Recognition of phosphopantetheine adenylyltransferase by a nanobody

Phosphopantetheine adenylyltransferase is an enzyme of coenzyme A biosynthesis. The site considered here combines a helical surface, bearing both nonpolar and charged side chains, with neighboring strands and loops. All structures and binding effects described are computed predictions rather than laboratory measurements.

Target sequence: MKIAIYPGTFDPVTNGHYDLIKRAACMFEKLVIGVAESPSKATLFSLDERVALLRETCYELPNVSVEGFSGLLVDFATEQNASILVRGLRTTMDFEYEFGLTTMYRRLKPELESLFLTPSEEFAFLSSTLVREVAIHGGEIEQFVPGCVHQAVVAKVKAFKN

Starting nanobody: QVQLVESGGGLVQAGGSLRLSCAASGFTFSNYSMAWFRRAPGKEREFVAYIRAKTGSTEYTDSVKGRFTISRDHAKNTVSLQMNSLRPEDTAVYYCAKIDFGDYQDYDNWGQGTRVTVSA

Computed backbone of the complex, before any changes:
């Protein structure tokens, strides 16, 4: 059947990401979560840490795997034998950005189809950026992230302030 | 703050040339693939040209192959689009883009755009 990839930075993975992962995992034979290296700004977690947190979060999903990647997404899709790219959309502005990227991907790898999922209403405003900003300023994040991620963020922020 | 600022647009006769430039700041320029997109009147934004961070290799949409050249200057943190043999159908707002897979609200991956008008 179809293998799908879901790329992102996941710094860190949130309950919004996990909701989308669970829903996408029900649609495809296999879902590969692609954790992108993002060197432009200091990430809260290293690539290896982000991969590990996702693997722990997704442990109970038998058709989900997690792989780090650096370089072009369409090359990663080829390595994973994937034909479906899954992304989340929250706003009209997200769509304009994501649609622009879709035209590039179709030129580079025509057989790669893009599928967009909207968030459950509960998670519509949730992002890794929000989680990081709340945590850095001493706010509670437990309701926004998986349990293992909560513990890791608290620990990272504590070490960062020292 | 990530910023992408396009320049070099304008009005040009068919068959003419323009060079677009995109000044990049606020991120490690050499680590990101860069692209040009365009939005023609009444149409959706479409891919024009792409340059890979790692290899520097380029790709183009079919309608501009042989006429447009994307390049980057790591010393000046700029990406450029040399547009030759311009046609009326190249009329559009041209956008510089940083290719990134962050969360949904990454508004800093696009420039504001520069307008190119090609008259018959």
């Amino acid at each position: 059947m179809k293998i799908a990839i879901y790329p992102g930075t996941f710094d860190p993975v949130t309950n919004g990401h996990y909701d989308l992962i669970k829903r996408a995992a029900c649609m495809f034979e296999k879902l590969v979560i692609g954790v992108a290296e993002s060197p432009s700004k200091a990430t809260l977690f290293s690539l290896d840490e982000r991969v590990a947190l996702l693997r722990e979060t997704c442990y109970e999903l038998p058709n989900v795997s997690v792989e780090g990647f650096s370089g072009l997404l369409v090359d990663f899709a080829t390595e994973q034998n994937a034909s479906i790219l899954v992304r989340g959309l929250r706003t009209t502005m997200d769509f304009e950005y994501e649609f622009g990227l879709t035209t590039m991907y179709r030129r580079l790898k025509p057989e790669l189809e893009s599928l967009f999922l909207t968030p459950s209403e509960e998670f519509a405003f949730l992002s890794s950026t929000l989680v990081r900003e709340v945590a850095i300023h001493g706010g509670e994040i437990e309701q926004f992230v998986p349990g293992c991620v909560h513990q890791a963020v608290v620990a990272k922020v504590k070490a960062f302030k020292n | 703050q990530v910023q992408l600022v396009e320049s070099g647009g304008g009005l040009v006769q068919a068959g003419g040339s323009l060079r677009l430039s995109c000044a990049a700041s606020g991120f490690t320029f050499s680590n990101y693939s860069m692209a040009w997109f365009r939005r023609a009147p009444g149409k959706e934004r479409e891919f024009v040209a792409y340059i890979r961070a790692k290899t520097g290799s380029t790709e183009y949409t079919d309608s501009v192959k042989g006429r447009f050249t994307i390049s980057r200057d790591h010393a000046k943190n700029t990406v450029s689009l040399q547009m030759n043999s311009l046609r009326p159908e190249d009329t559009a707002v041209y956008y510089c883009a940083k290719i990134d897979f962050g969360d949904y609200q990454d508004y800093d991956n696009w420039g504001q755009g520069t307008r190119v008008t090609v008259s018959a």

Numbering is sequential along each chain, with no antibody scheme. Each mutant is compared with the baseline, the best design so far.

The first mutant is N31->D + R52->K + F101->V. Originally, binder N31 grazes target P39, R52 in CDR2 rests on target L72, and F101 in CDR3 lies against target F69 and L73. This mutant is predicted to outbind the starting design and becomes the baseline. D31 remains peripheral, K52 forms a salt bridge with target D75, and V101 adds target P7 to its contacts. The new charge pair and nonpolar fit may outweigh hydrogen bonds lost elsewhere, but no substitution can be credited alone.

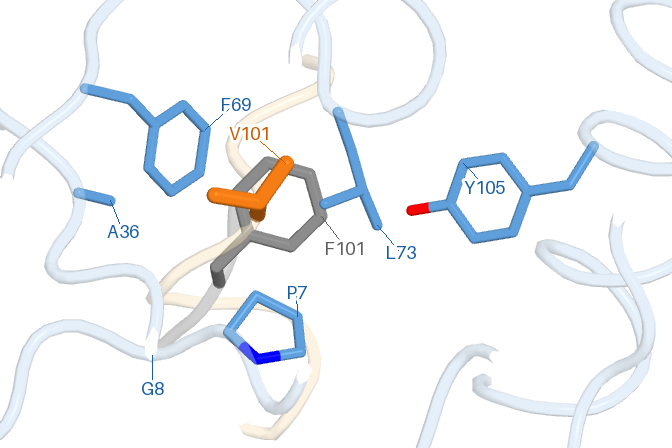
F101->V near target P7, F69 and L73, with the old side chain gray, the new one orange and target residues blue. Throughout, dashed lines are the polar contacts of just the one model drawn; some don't hold up in repeat predictions, and the text doesn't count them.

E59->Y replaces a CDR2 glutamate that pairs with target R107 and touches L108. Computationally, the mutant binds less favorably than the baseline. Tyrosine keeps only the L108 contact, so the lost salt bridge is the likely cost.

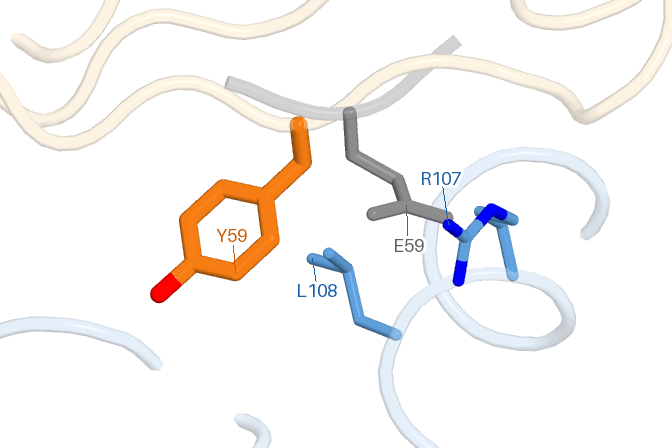
E59->Y beside target R107 and L108.

S57->K changes a CDR2 serine with no lasting target contact. In predicted binding, the advantage goes to the mutant by a wide margin, and K57 joins the baseline. The lysine finds no steady partner either. Elsewhere, binder R45 gains a hydrogen bond to target Y97, and binder D103 gains others to the backbone of target T9 and F10. The contacts do not explain how K57 would bring this about.

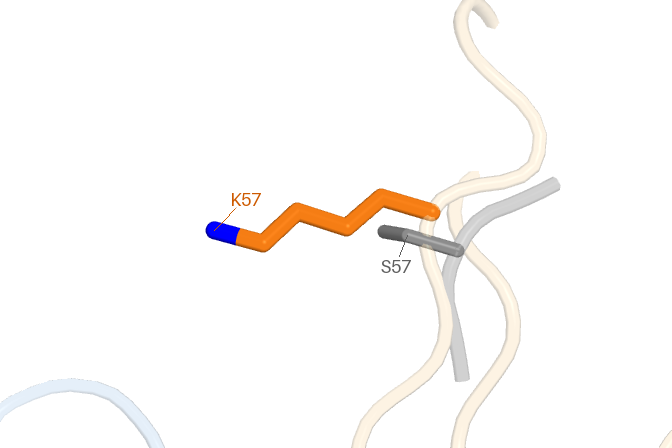
S57->K, with no target residue near enough to be drawn.

Y107->K replaces a CDR3 tyrosine that lies against target M93 and Y97 and hydrogen-bonds to the side chain and backbone of D94. The mutant is predicted to fall far short of the baseline. Lysine retains only the Y97 contact. A flexible cation is probably a poor replacement for a ring that both covers the helix and positions a hydroxyl.

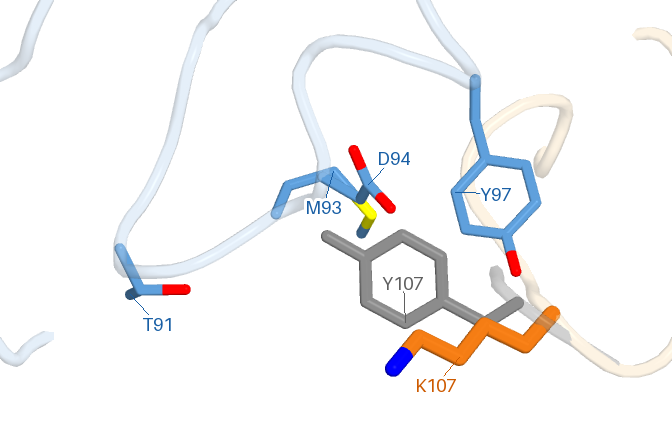
Y107->K among target M93, D94 and Y97.

Y104->S + Q105->D + Y107->L alters that same tyrosine along with binder Y104, which rests on target G88 and R90, and binder Q105, which touches target Y97. Modelled binding is much less favorable than the baseline's. S104 hydrogen-bonds to target D94, D105 engages target R90 and T129, and L107 keeps only target M93. The new polar links apparently fail to repay the lost tyrosine contacts, though the individual effects cannot be separated.

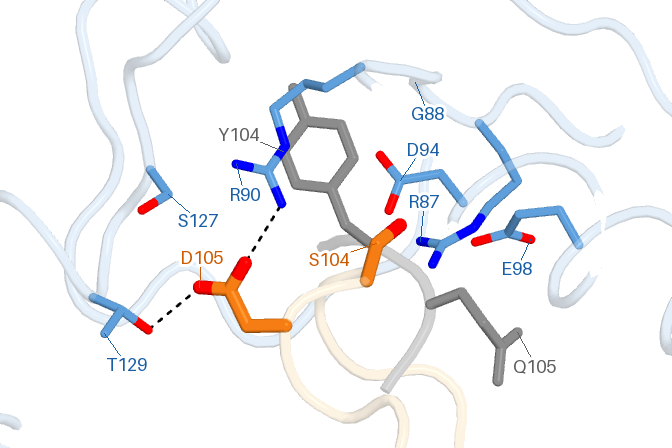
Y104->S + Q105->D near target G88, R90, D94 and T129.

Y104->D + Q105->D + Y107->L varies the same residues, which in the baseline contact the target from G88 to Y97. The predicted advantage lies with the baseline. D104 only brushes the target, D105 hydrogen-bonds to target S127 and T129, and L107 again touches only target M93. Removing both aromatic rings is once more a plausible cause.

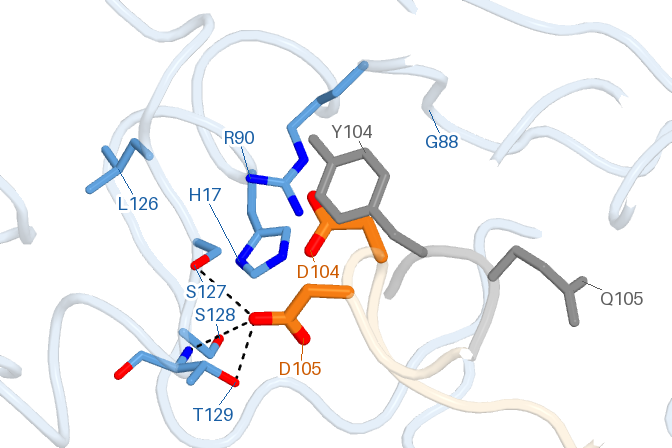
Y104->D + Q105->D near target G88, R90, S127 and T129.

I99->V shortens a CDR3 side chain that sits against target M104. The mutant is expected to underperform the baseline. Valine still reaches M104 but may fill the space less well, and hydrogen bonds to target Y97 and T9 are lost elsewhere.

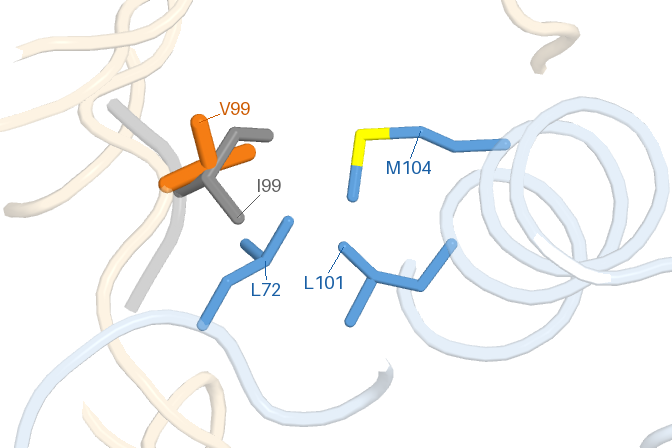
I99->V beside target L72, L101 and M104.

V101->D + G102->Y + D103->I rewrites the middle of CDR3. In the baseline, V101 touches target P7 and L73, the G102 backbone hydrogen-bonds to target R87, and D103 bonds to target T9, F10, H17 and S128. Computationally, the mutant binds far less favorably. D101 shifts to target L72 and the L73 backbone, Y102 meets target A36, P39, S70 and G71, and I103 has no stable partner. The loop seems to rearrange, giving up a polar network that its new contacts cannot replace.

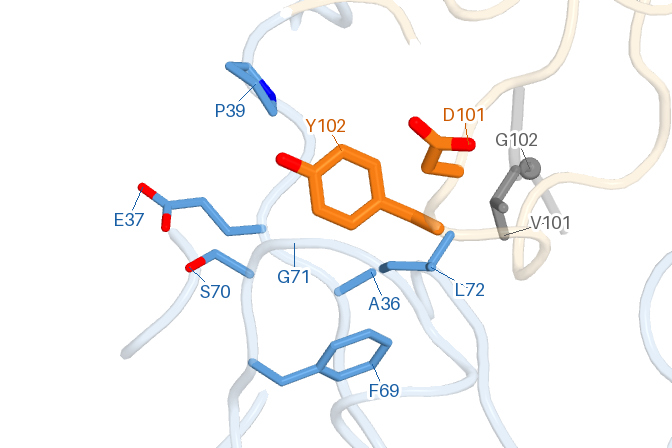
V101->D + G102->Y near target A36, P39, S70, G71 and L72, with the old binder laid onto the new pose.

E59->Y returns, now alongside K57, with the glutamate still contacting target R107 and L108. The predicted comparison strongly favors the baseline. Tyrosine again keeps only L108, and binder D62 also loses its salt bridge to target R107. That arginine appears to need acidic partners.

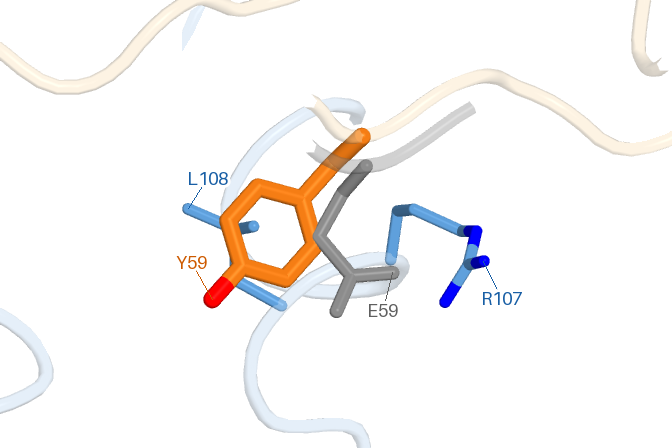
E59->Y with target R107 and L108.

V101->Q replaces the valine lying against target P7 and L73. The mutant is predicted to bind less well than the baseline. Glutamine spreads over target F69, G71, L72 and L73 but leaves P7, while binder D103 loses its bond to target F10. A longer, polar side chain may suit this largely nonpolar patch poorly and disturb its neighbors.

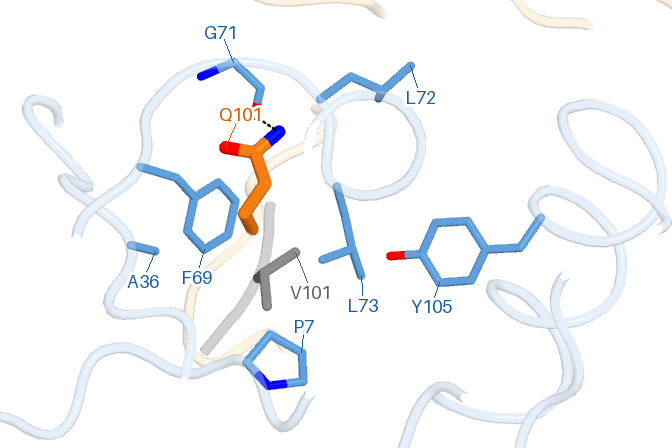
V101->Q among target P7, F69, G71, L72 and L73.

D103->Y exchanges the aspartate that hydrogen-bonds to target H17, S128 and the backbone of T9 and F10. In the model, binding compares very unfavorably with the baseline. Tyrosine merely skims target T9, R87 and E98. A compact carboxylate can accept hydrogen bonds from several directions, which a bulky phenol presumably cannot do here.

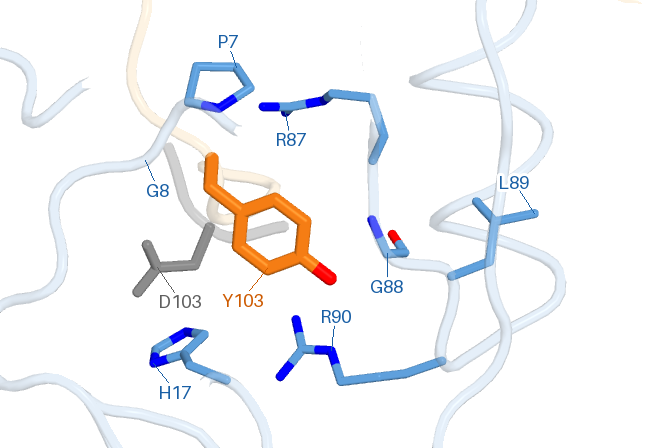
D103->Y near target G8, H17 and R87.

Y50->F removes the hydroxyl from a CDR2 ring resting on target L72 and L108. The predicted advantage goes to the mutant, which becomes the baseline. Phenylalanine keeps both leucines and adds target M104. These hydrophobic surroundings probably favor a ring with no polar group to bury.

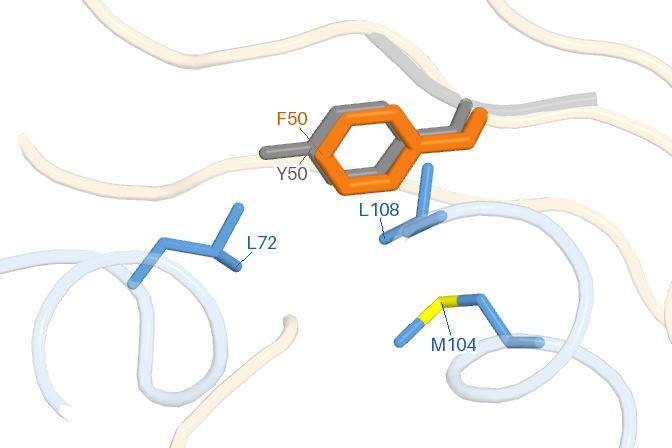
Y50->F among target L72, M104 and L108.

V101->Q recurs on the F50 baseline, where valine still touches target P7 and L73. The mutant is expected to underperform. This time glutamine hydrogen-bonds to the backbone of target S38 and lies along S70 and G71, while binder D103 changes some of its partners. Both glutamine mutants thus abandon P7 and perturb D103, suggesting that valine helps seat the loop.

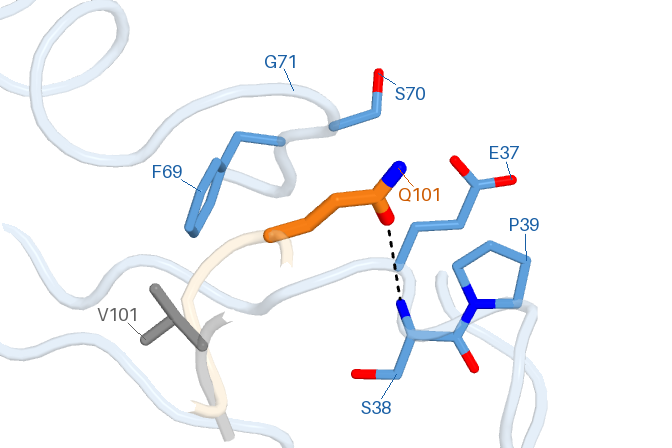
V101->Q near target S38, S70 and G71, with the old binder laid onto the new pose.

F50->S removes the ring that contacts target L72, M104 and L108. Computed binding is far less favorable than the baseline's. The mutant cannot be placed reliably on the target, so its contacts are unknown. Serine is probably too small and polar to cover this patch.

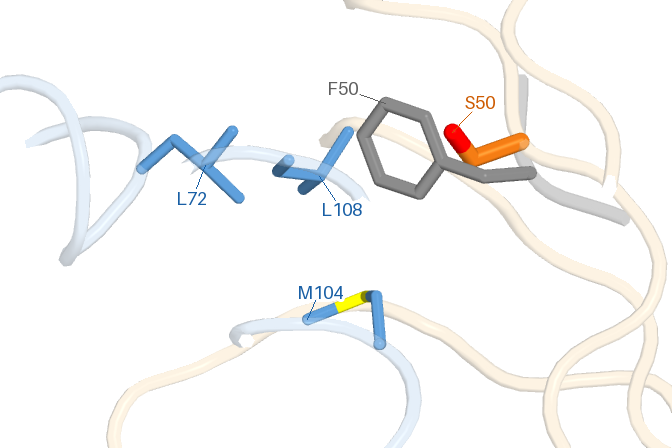
F50->S with target L72, M104 and L108.

Y104->H changes the tyrosine lying along target G88, L89 and R90. The baseline holds the advantage in predicted binding. Histidine makes only glancing contact with target R87, R90 and S127. As with serine and aspartate here, a smaller, more polar side chain seems unable to span the same surface.

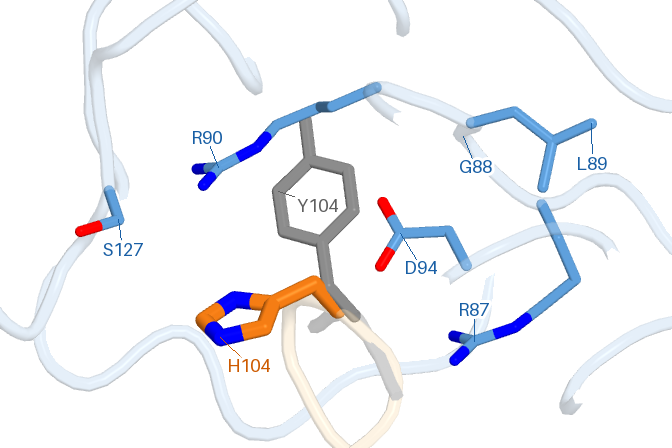
Y104->H near target R87, G88, L89 and R90.

The best design overall carries N31->D + Y50->F + R52->K + S57->K + F101->V and is predicted to bind far better than the starting nanobody.

Its sequence: QVQLVESGGGLVQAGGSLRLSCAASGFTFSDYSMAWFRRAPGKEREFVAFIKAKTGKTEYTDSVKGRFTISRDHAKNTVSLQMNSLRPEDTAVYYCAKIDVGDYQDYDNWGQGTRVTVSA

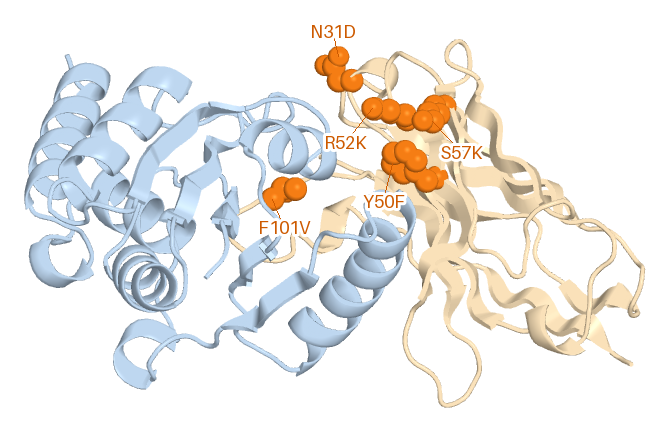
The whole final complex, with the target pale blue, the binder pale orange and side chains that differ from the start as orange spheres.

The predictions favor a binder that covers target L72, M104 and L108 with ample nonpolar side chains: phenylalanine at 50 and isoleucine at 99, alongside framework F37 and F47. Complementary charges surround this patch, with binder E59 and D62 facing target R107 and binder K52 facing target D75, although K52 is never tested alone. Lysine is also favored at binder position 57, without an evident contact.

In CDR3, the predictions favor a compact hydrophobe at 101, aspartate at 103 for the hydrogen-bond donors around target T9 and H17, and tyrosines at 104 and 107. They disfavor shrinking the side chains at 50 and 99, removing the charge at 59 or 103, placing a polar residue at 101, and trading the CDR3 tyrosines for smaller or charged residues, even when new polar contacts appear.